An aspartate on a short loop, with a glutamate beside it, was the most distinctive residue of this site on a DUF736 domain-containing protein from Hyphomicrobiales. The binder, a nanobody, lay against that acidic loop and the neighbouring strands.

Target sequence: MTELSNFIRFNEDGTLSGNIASIAYDIDVAGEPYTSTNKDAPVYRIFAKSPRGRRVELGGIWKKKNQNGGDYLSLSVSTGHGRLNANLGRYPGQDDEDLMAVIPWD

Starting nanobody sequence: QLQLVESGGGLVQAGGSLRLSCTASGSTGAMGWFRQGPGKEREFVASISGSGGSTYYADSVKGRFTISRDNAKNTLYLQMNSLKSEDTAVYYCAAFLRGNRFYLFDHWGKGTRVTVSS

Co-folded model of the target and the binder:
Amino acid sequence: MTELSNFIRFNEDGTLSGNIASIAYDIDVAGEPYTSTNKDAPVYRIFAKSPRGRRVELGGIWKKKNQNGGDYLSLSVSTGHGRLNANLGRYPGQDDEDLMAVIPWD
Amino acid sequence: QLQLVESGGGLVQAGGSLRLSCTASGSTGAMGWFRQGPGKEREFVASISGSGGSTYYADSVKGRFTISRDNAKNTLYLQMNSLKSEDTAVYYCAAFLRGNRFYLFDHWGKGTRVTVSS
Repeated sequence: MTELSNFIRFNEDGTLSGNIASIAYDIDVAGEPYTSTNKDAPVYRIFAKSPRGRRVELGGIWKKKNQNGGDYLSLSVSTGHGRLNANLGRYPGQDDEDLMAVIPWD
Repeated sequence: QLQLVESGGGLVQAGGSLRLSCTASGSTGAMGWFRQGPGKEREFVASISGSGGSTYYADSVKGRFTISRDNAKNTLYLQMNSLKSEDTAVYYCAAFLRGNRFYLFDHWGKGTRVTVSS
């Protein structure tokens, strides 16, 4: 696998792996499935390791509806340099349905 | 329509072992175990890929629990060792069918109860 940034990969075991990166941070992330009766709860919890290797929960991924009623995923995580809010979309130049780009709102 | 049936739950003393099984009525993609303790939200325990080649464990069970599957029997297992009182929960088998776009677990069993006594 070539090195990628700002992506989420859906792993075959139902978990996620990925990366978020900017001028201020470069963080590898993991995601665990989450289920709740609360419809506003995330569908994945997102974790990363601190500089000393501690596992830290950063935020989550939510399943949302667009204006046409179609499903999409959004990500919201604390980076230590502000909160990243993003949509997950097709990763450019990749023919891999399991690979999504992290597309910041701003 | 896919059906998932868990078995193997029961009462066990702390430090003991228990093996859960889940039989699927047909082929699946990834499968996993979740649990819901008294007064808690349902939480992820472990997952396994459709082939069985990849596994993942929540931190609270890593090193103590082993997930496996036998695809010839459409059966998922959870071997639970070194059980603790905090492992007391209803354990749910979950699966998603191959080709689910968002890879969300969308098929669930009714659960099997595990009680760990001190």

All structures and binding effects here were model predictions, and experiments might show otherwise. Numbering runs sequentially along each chain and follows no antibody scheme. Each trial was made on the best design so far, and edits were carried forward only where stated.

## Trial 1: G50R

The binder's G50, in CDR2, only grazed the target's E12. With arginine there, predicted affinity rose, and the edit was carried forward. R50 made no steady contact with the target, so the contacts did not explain the gain, though a positive charge near the acidic loop may have supplied longer-range attraction.

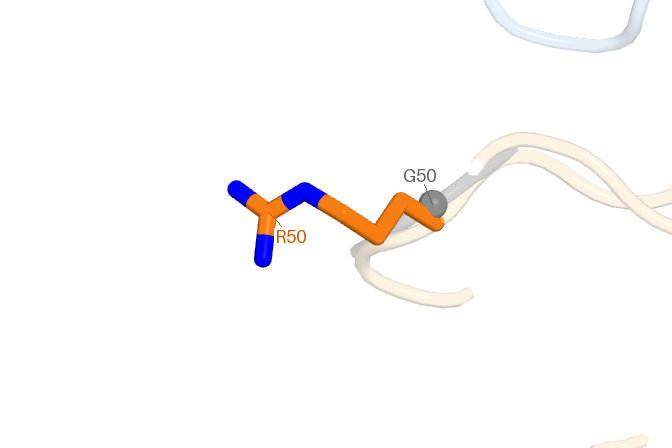
G50R, with the old side chain in gray and the new in orange; target residues, blue in close-ups, were too distant to draw here. Throughout, dashed lines are the polar contacts of just the one model drawn; the description keeps to bonds found in a majority of the models.

## Trial 2: Y56V+F96S

The binder's Y56 lay against the target's T15 and E32 and hydrogen-bonded to E32 and R55, while F96, in CDR3, brushed target G14. The pair scored far below the best design so far. V56 met target P33, S96 skimmed target E97, and the pose shifted, parting binder E41 from target S36 and binder D59 from target R55. Losing the tyrosine was a plausible cause, but the edits were not separated.

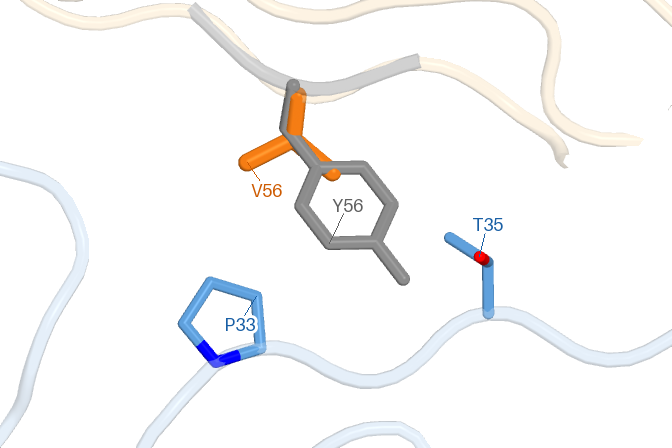
Y56V near target P33 and T35, with the old binder laid onto the new pose.

## Trial 3: Y56P+F105H

Proline replaced the same tyrosine over target T15 and E32, and histidine replaced binder F105, which rested on target G14 and P33. The modelled interface deteriorated. P56 touched target D13 and T15, while H105 found no stable partner. The pose moved, bringing binder F96 onto P33 and again breaking the links made by binder E41 and D59. Either edit could have been responsible.

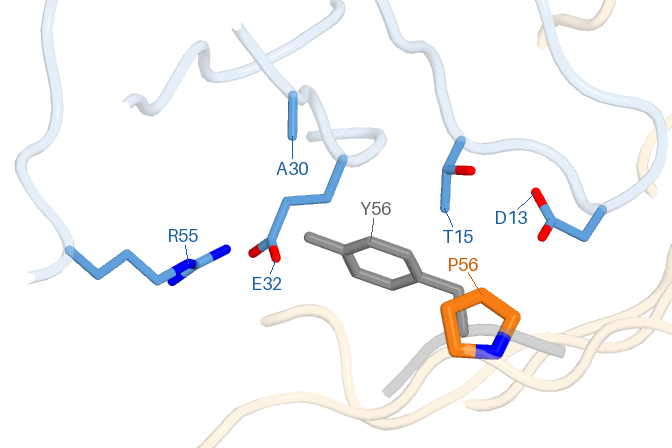
Y56P among the target's D13, T15, A30, E32 and R55.

## Trial 4: S54H+F96A

The binder's S54 hydrogen-bonded to the loop aspartate, target D13, whereas F96 just reached target G14. Together, these edits were expected to hurt. H54 made only glancing contact with target E12 and D13, and A96 had no lasting contact. Histidine may have been too bulky beside the loop, although the alanine could also have contributed.

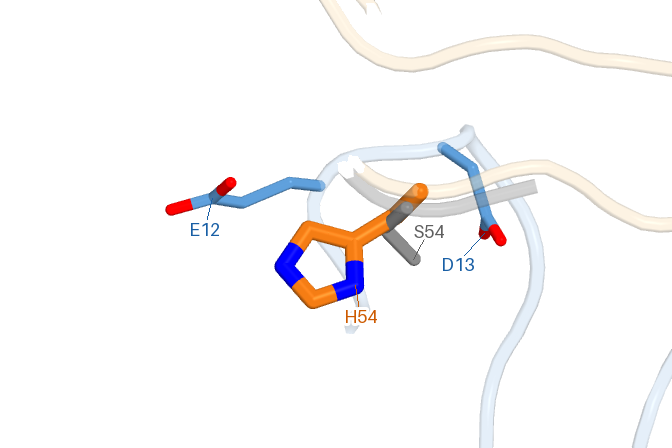
S54H beside target E12 and D13.

## Trial 5: S49Y

The binder's S49 was tucked against target E12 and D13. When it became tyrosine, predicted affinity fell sharply. The nanobody could no longer be placed reliably, so no new contacts could be assigned. Most likely a space that suited serine had no room for an aromatic ring.

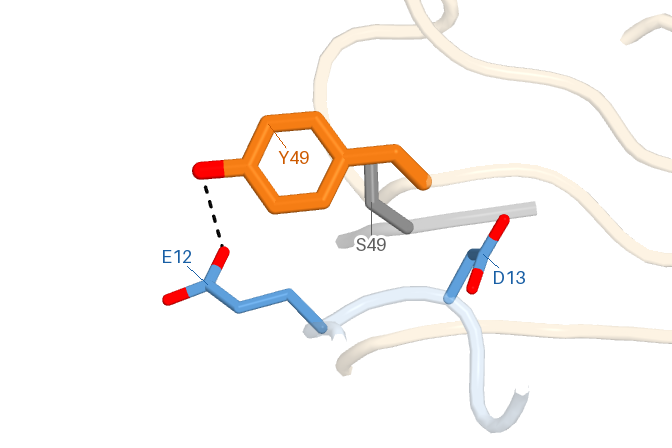
S49Y with the target's E12 and D13.

## Trial 6: S54Y

This edit put tyrosine in place of binder S54, which sat against target D13 and hydrogen-bonded to it. The modelled interaction got weaker. Y54 merely skimmed target E12 and D13, much as histidine had, suggesting that a large ring could not settle against the loop.

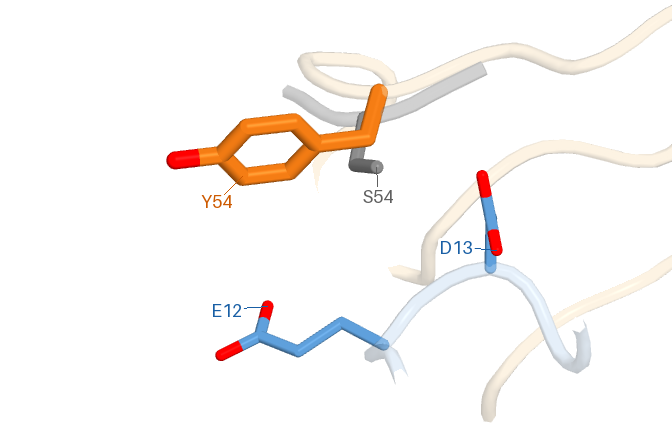
S54Y next to target E12 and D13.

## Trial 7: S47D

Just before CDR2, the binder's S47 touched target D13 and hydrogen-bonded to its backbone. The aspartate variant scored far below the best design so far and gave no trustworthy pose. A carboxylate cannot donate a hydrogen bond as a hydroxyl can, and its charge was probably unwelcome so close to an acidic loop.

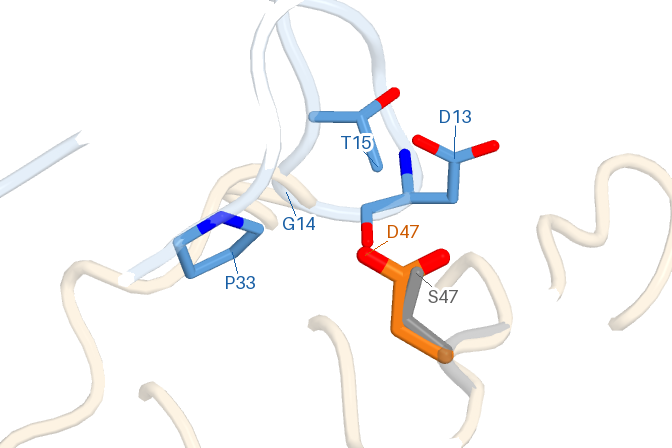
S47D laid onto the earlier design's pose, with target D13, G14, T15 and P33.

## Trial 8: F96I

Isoleucine replaced the binder's F96, whose only contact was a light one with target G14. The modelled interface improved, and F96I joined G50R in the best design so far. I96 touched G14 just as lightly, leaving the gain unexplained by contacts. Perhaps a compact, branched hydrophobic residue supported the base of CDR3 better.

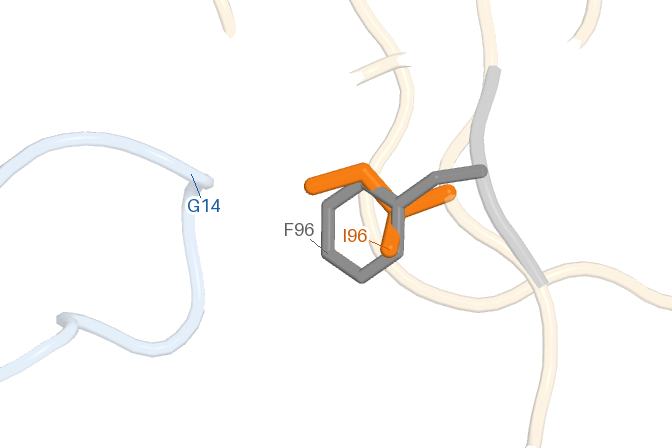
F96I near the target's G14.

## Trial 9: Y56N

In the updated design, binder Y56 covered target T15 and E32 and hydrogen-bonded to E32. Predicted affinity fell with asparagine in its place. N56 kept only the T15 contact, although binder S47 settled against target D13. The shorter side chain apparently could not match the tyrosine's broad surface or its reach to E32.

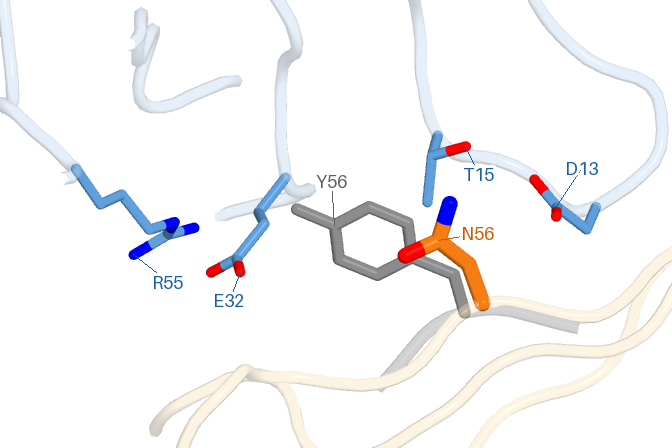
Y56N with target D13, T15, E32 and R55.

## Trial 10: F102A+L104I

In CDR3, F102 lay against the target's F10, D71, Y72 and L73, with a backbone hydrogen bond to target Y44, and L104 rested on target V43 and Y44. The modelled interaction became weaker with the two edits. A102 held no steady contact, and I104 touched target V43 and K63. Elsewhere, binder F34 and R42 met target T35 and binder Y103 bonded to the backbone of target E97, while binder D59 lost its packing against target R55. The missing ring was a likely cost, though this trial could not apportion the loss.

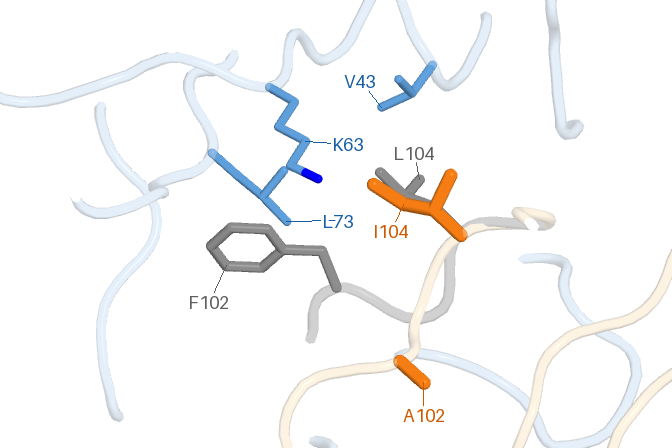
F102A+L104I near target V43, K63 and L73, with the old binder laid onto the new pose.

## Trial 11: G29Y+Y103R

G29, in CDR1, had no regular partner on the target. Binder Y103 touched target F10 and D98, hydrogen-bonding to D98 and, through its backbone, to target Y44. The variant scored above the best design so far, and both edits were kept. R103 preserved the F10 contact and the backbone bond and formed a salt bridge with D98, while Y29 stayed unengaged. The charge pair was the more obvious explanation, but an indirect effect of Y29 remained possible.

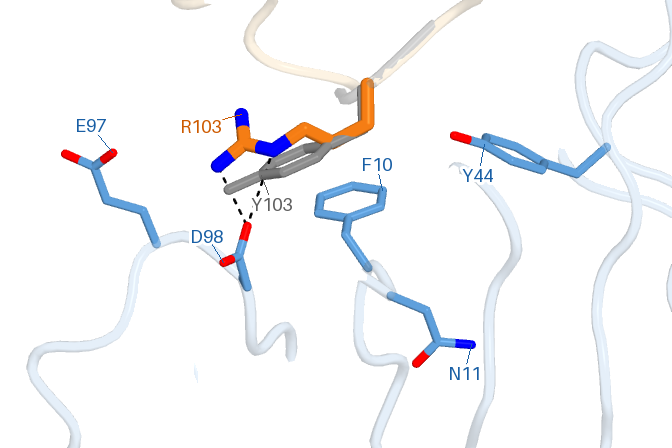
Y103R among target F10, N11, Y44, E97 and D98.

## Trial 12: R103Y+L104I

Binder R103, salt-bridged to target D98, went back to tyrosine, and L104, on target V43 and Y44, became isoleucine. The modelled interface deteriorated. Y103 offered D98 a hydrogen bond in place of the salt bridge, and I104 reached only V43. This fitted a preference for positive charge opposite D98, without excluding a cost from the isoleucine.

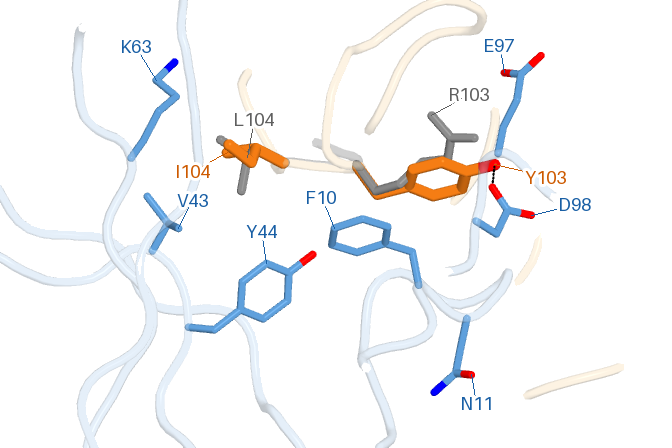
R103Y+L104I with target F10, V43, Y44, K63 and D98.

## Trial 13: R101K+L104I

The binder's R101 hydrogen-bonded to the backbone of target D71, and L104 sat on target V43 and Y44. Predicted affinity was about unchanged by the pair, and neither edit was kept. K101 only brushed target F10 and D71, and I104 again lost Y44. Either both changes were tolerated or their effects cancelled.

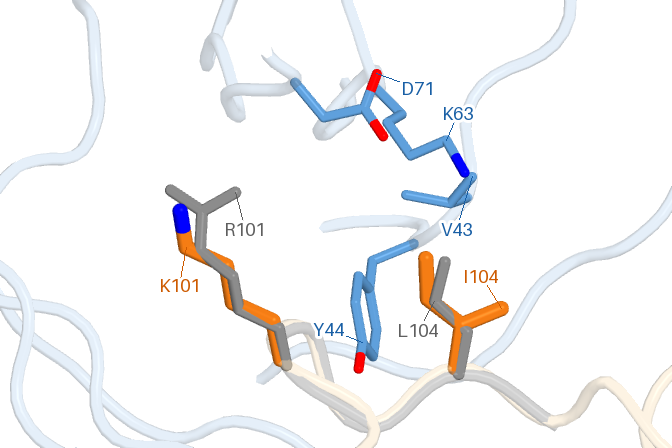
R101K+L104I beside target V43, Y44, K63 and D71.

## Trial 14: S47N

Asparagine replaced binder S47, the serine bonded to the backbone of target D13. The edit was expected to hurt. N47 retained that bond and pressed against D13, but binder F44 lost target P33, and binder D59 lost its salt bridge with target R55. The extra bulk seemed to disturb the neighbouring contacts.

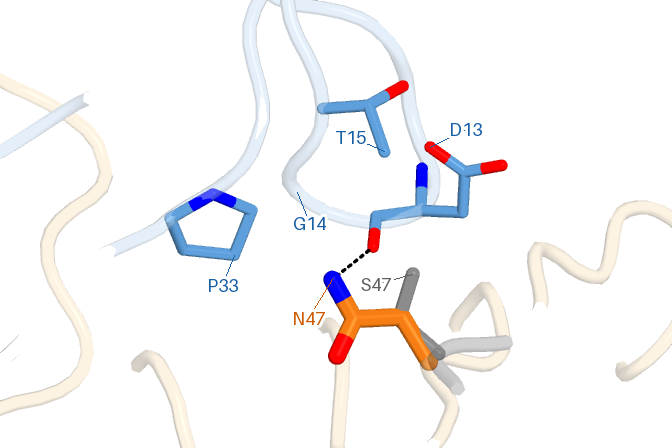
S47N with target D13, G14, T15 and P33.

## Trial 15: S54D

Here aspartate took the place of binder S54, which leaned on target D13 and hydrogen-bonded to it. The variant scored about level with the best design so far and was not adopted. D54 lost the bond and sat near the like charge of target E12. Given the histidine and tyrosine variants, small size appeared to matter more here than the hydrogen bond.

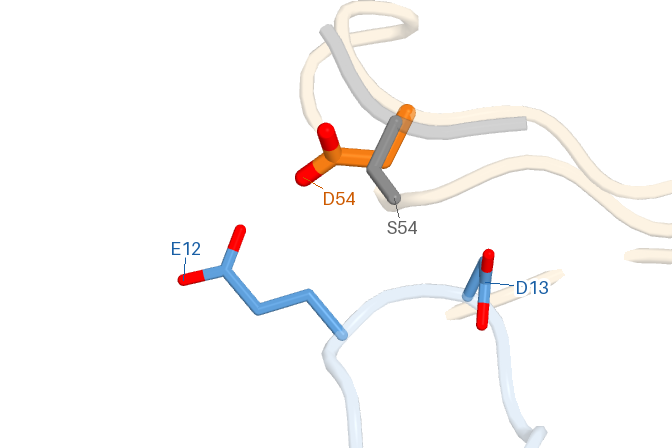
S54D beside the target's E12 and D13.

## Trial 16: S47R

This edit exchanged binder S47, with its bond to the target's D13 backbone, for arginine. The modelled interaction got much weaker. R47 lost the bond and lay on target T15. Although binder Y29 now reached target E12, binder F44 left target E32 and P33, and binder E41 let go of target S36. A complementary charge apparently could not make up for a long side chain in so tight a place.

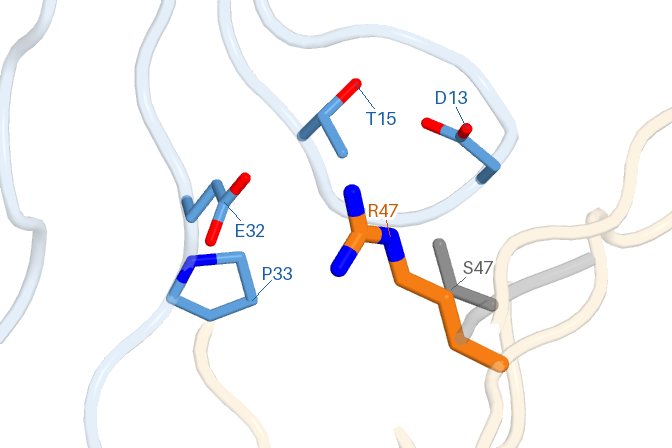
S47R among target D13, T15, E32 and P33.

## Trial 17: R101K

The only edit was lysine for binder R101, which bonded to the backbone of target D71. Predicted affinity held roughly steady, and arginine stayed. K101 just grazed target F10 and D71, so that bond looked dispensable. Read with trial 13, this implied that L104I was also nearly neutral, pointing indirectly to F102A and R103Y as the costly edits in trials 10 and 12.

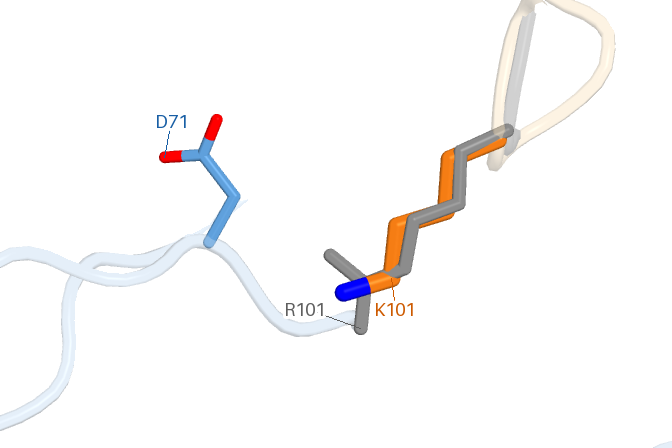
R101K next to target D71.

## Trial 18: L104E

The binder's L104 covered target V43 and Y44. With glutamate there, the variant scored below the best design so far. E104 formed a salt bridge with target K63 but gave up both of the leucine's contacts. The ion pair probably did not repay the lost hydrophobic packing.

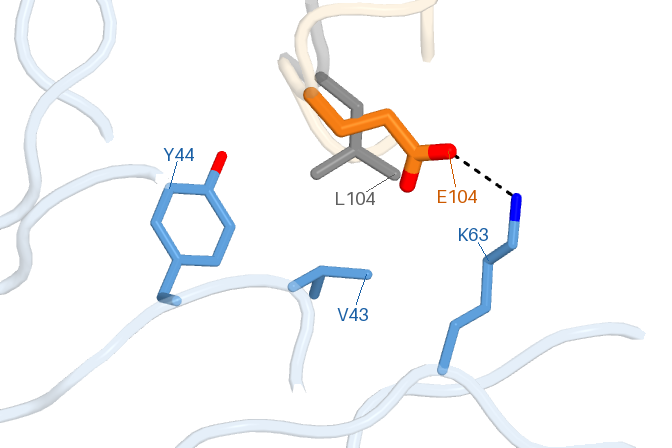
L104E with target V43, Y44 and K63.

## Trial 19: L104F

Phenylalanine replaced the same binder leucine on target V43 and Y44. Predicted affinity fell. F104 kept those partners and added target K63 and L73, but binder F102 lost target K63 and Y72, and binder R101 lost its bond to target D71. The larger ring seemed to gain its contacts by crowding its own neighbours.

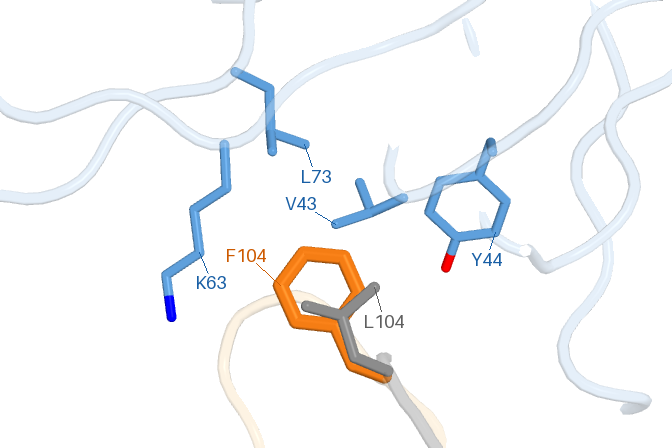
L104F among target V43, Y44, K63 and L73.

## The best design and what the target favored

The best design overall came from trial 11. It carried G29Y+G50R+F96I+Y103R and scored far above the start, with a confidently predicted interface.

Final nanobody sequence: QLQLVESGGGLVQAGGSLRLSCTASGSTYAMGWFRQGPGKEREFVASISRSGGSTYYADSVKGRFTISRDNAKNTLYLQMNSLKSEDTAVYYCAAILRGNRFRLFDHWGKGTRVTVSS

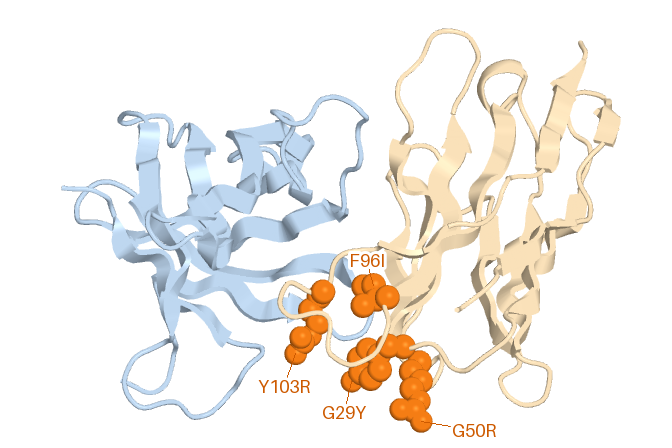
The final complex, with the target in pale blue, the binder in pale orange and the side chains that differed from the start as orange spheres.

Against the target's E12 and D13 loop, the predictions favored small binder residues: serine at 47 and 49, and serine or aspartate at 54. Beside them, they favored tyrosine at binder 56, spanning target T15, E32 and R55. The binder's F34, E41, R42, F44, D59, F105 and W108 completed that face along target E32 to S36 and R55, though none was edited alone.

In CDR3, the favored arrangement was phenylalanine at 102 against target D71 to L73, arginine at 103 opposite target D98, and a medium aliphatic residue at 104 on target V43, with the backbone of 102 and 103 bonded to target Y44. The preferences at 102 and 103 were inferred from paired edits. Binder position 101 accepted arginine or lysine. Arginine at 50 and isoleucine at 96 each raised predicted affinity with little or no direct contact, while the contribution of Y29 remained unknown.

The predictions argued against enlarging or charging binder position 47, placing rings at 49 or 54, shortening 56, and putting glutamate or phenylalanine at 104. A new contact tended not to pay when it displaced those already holding the interface together.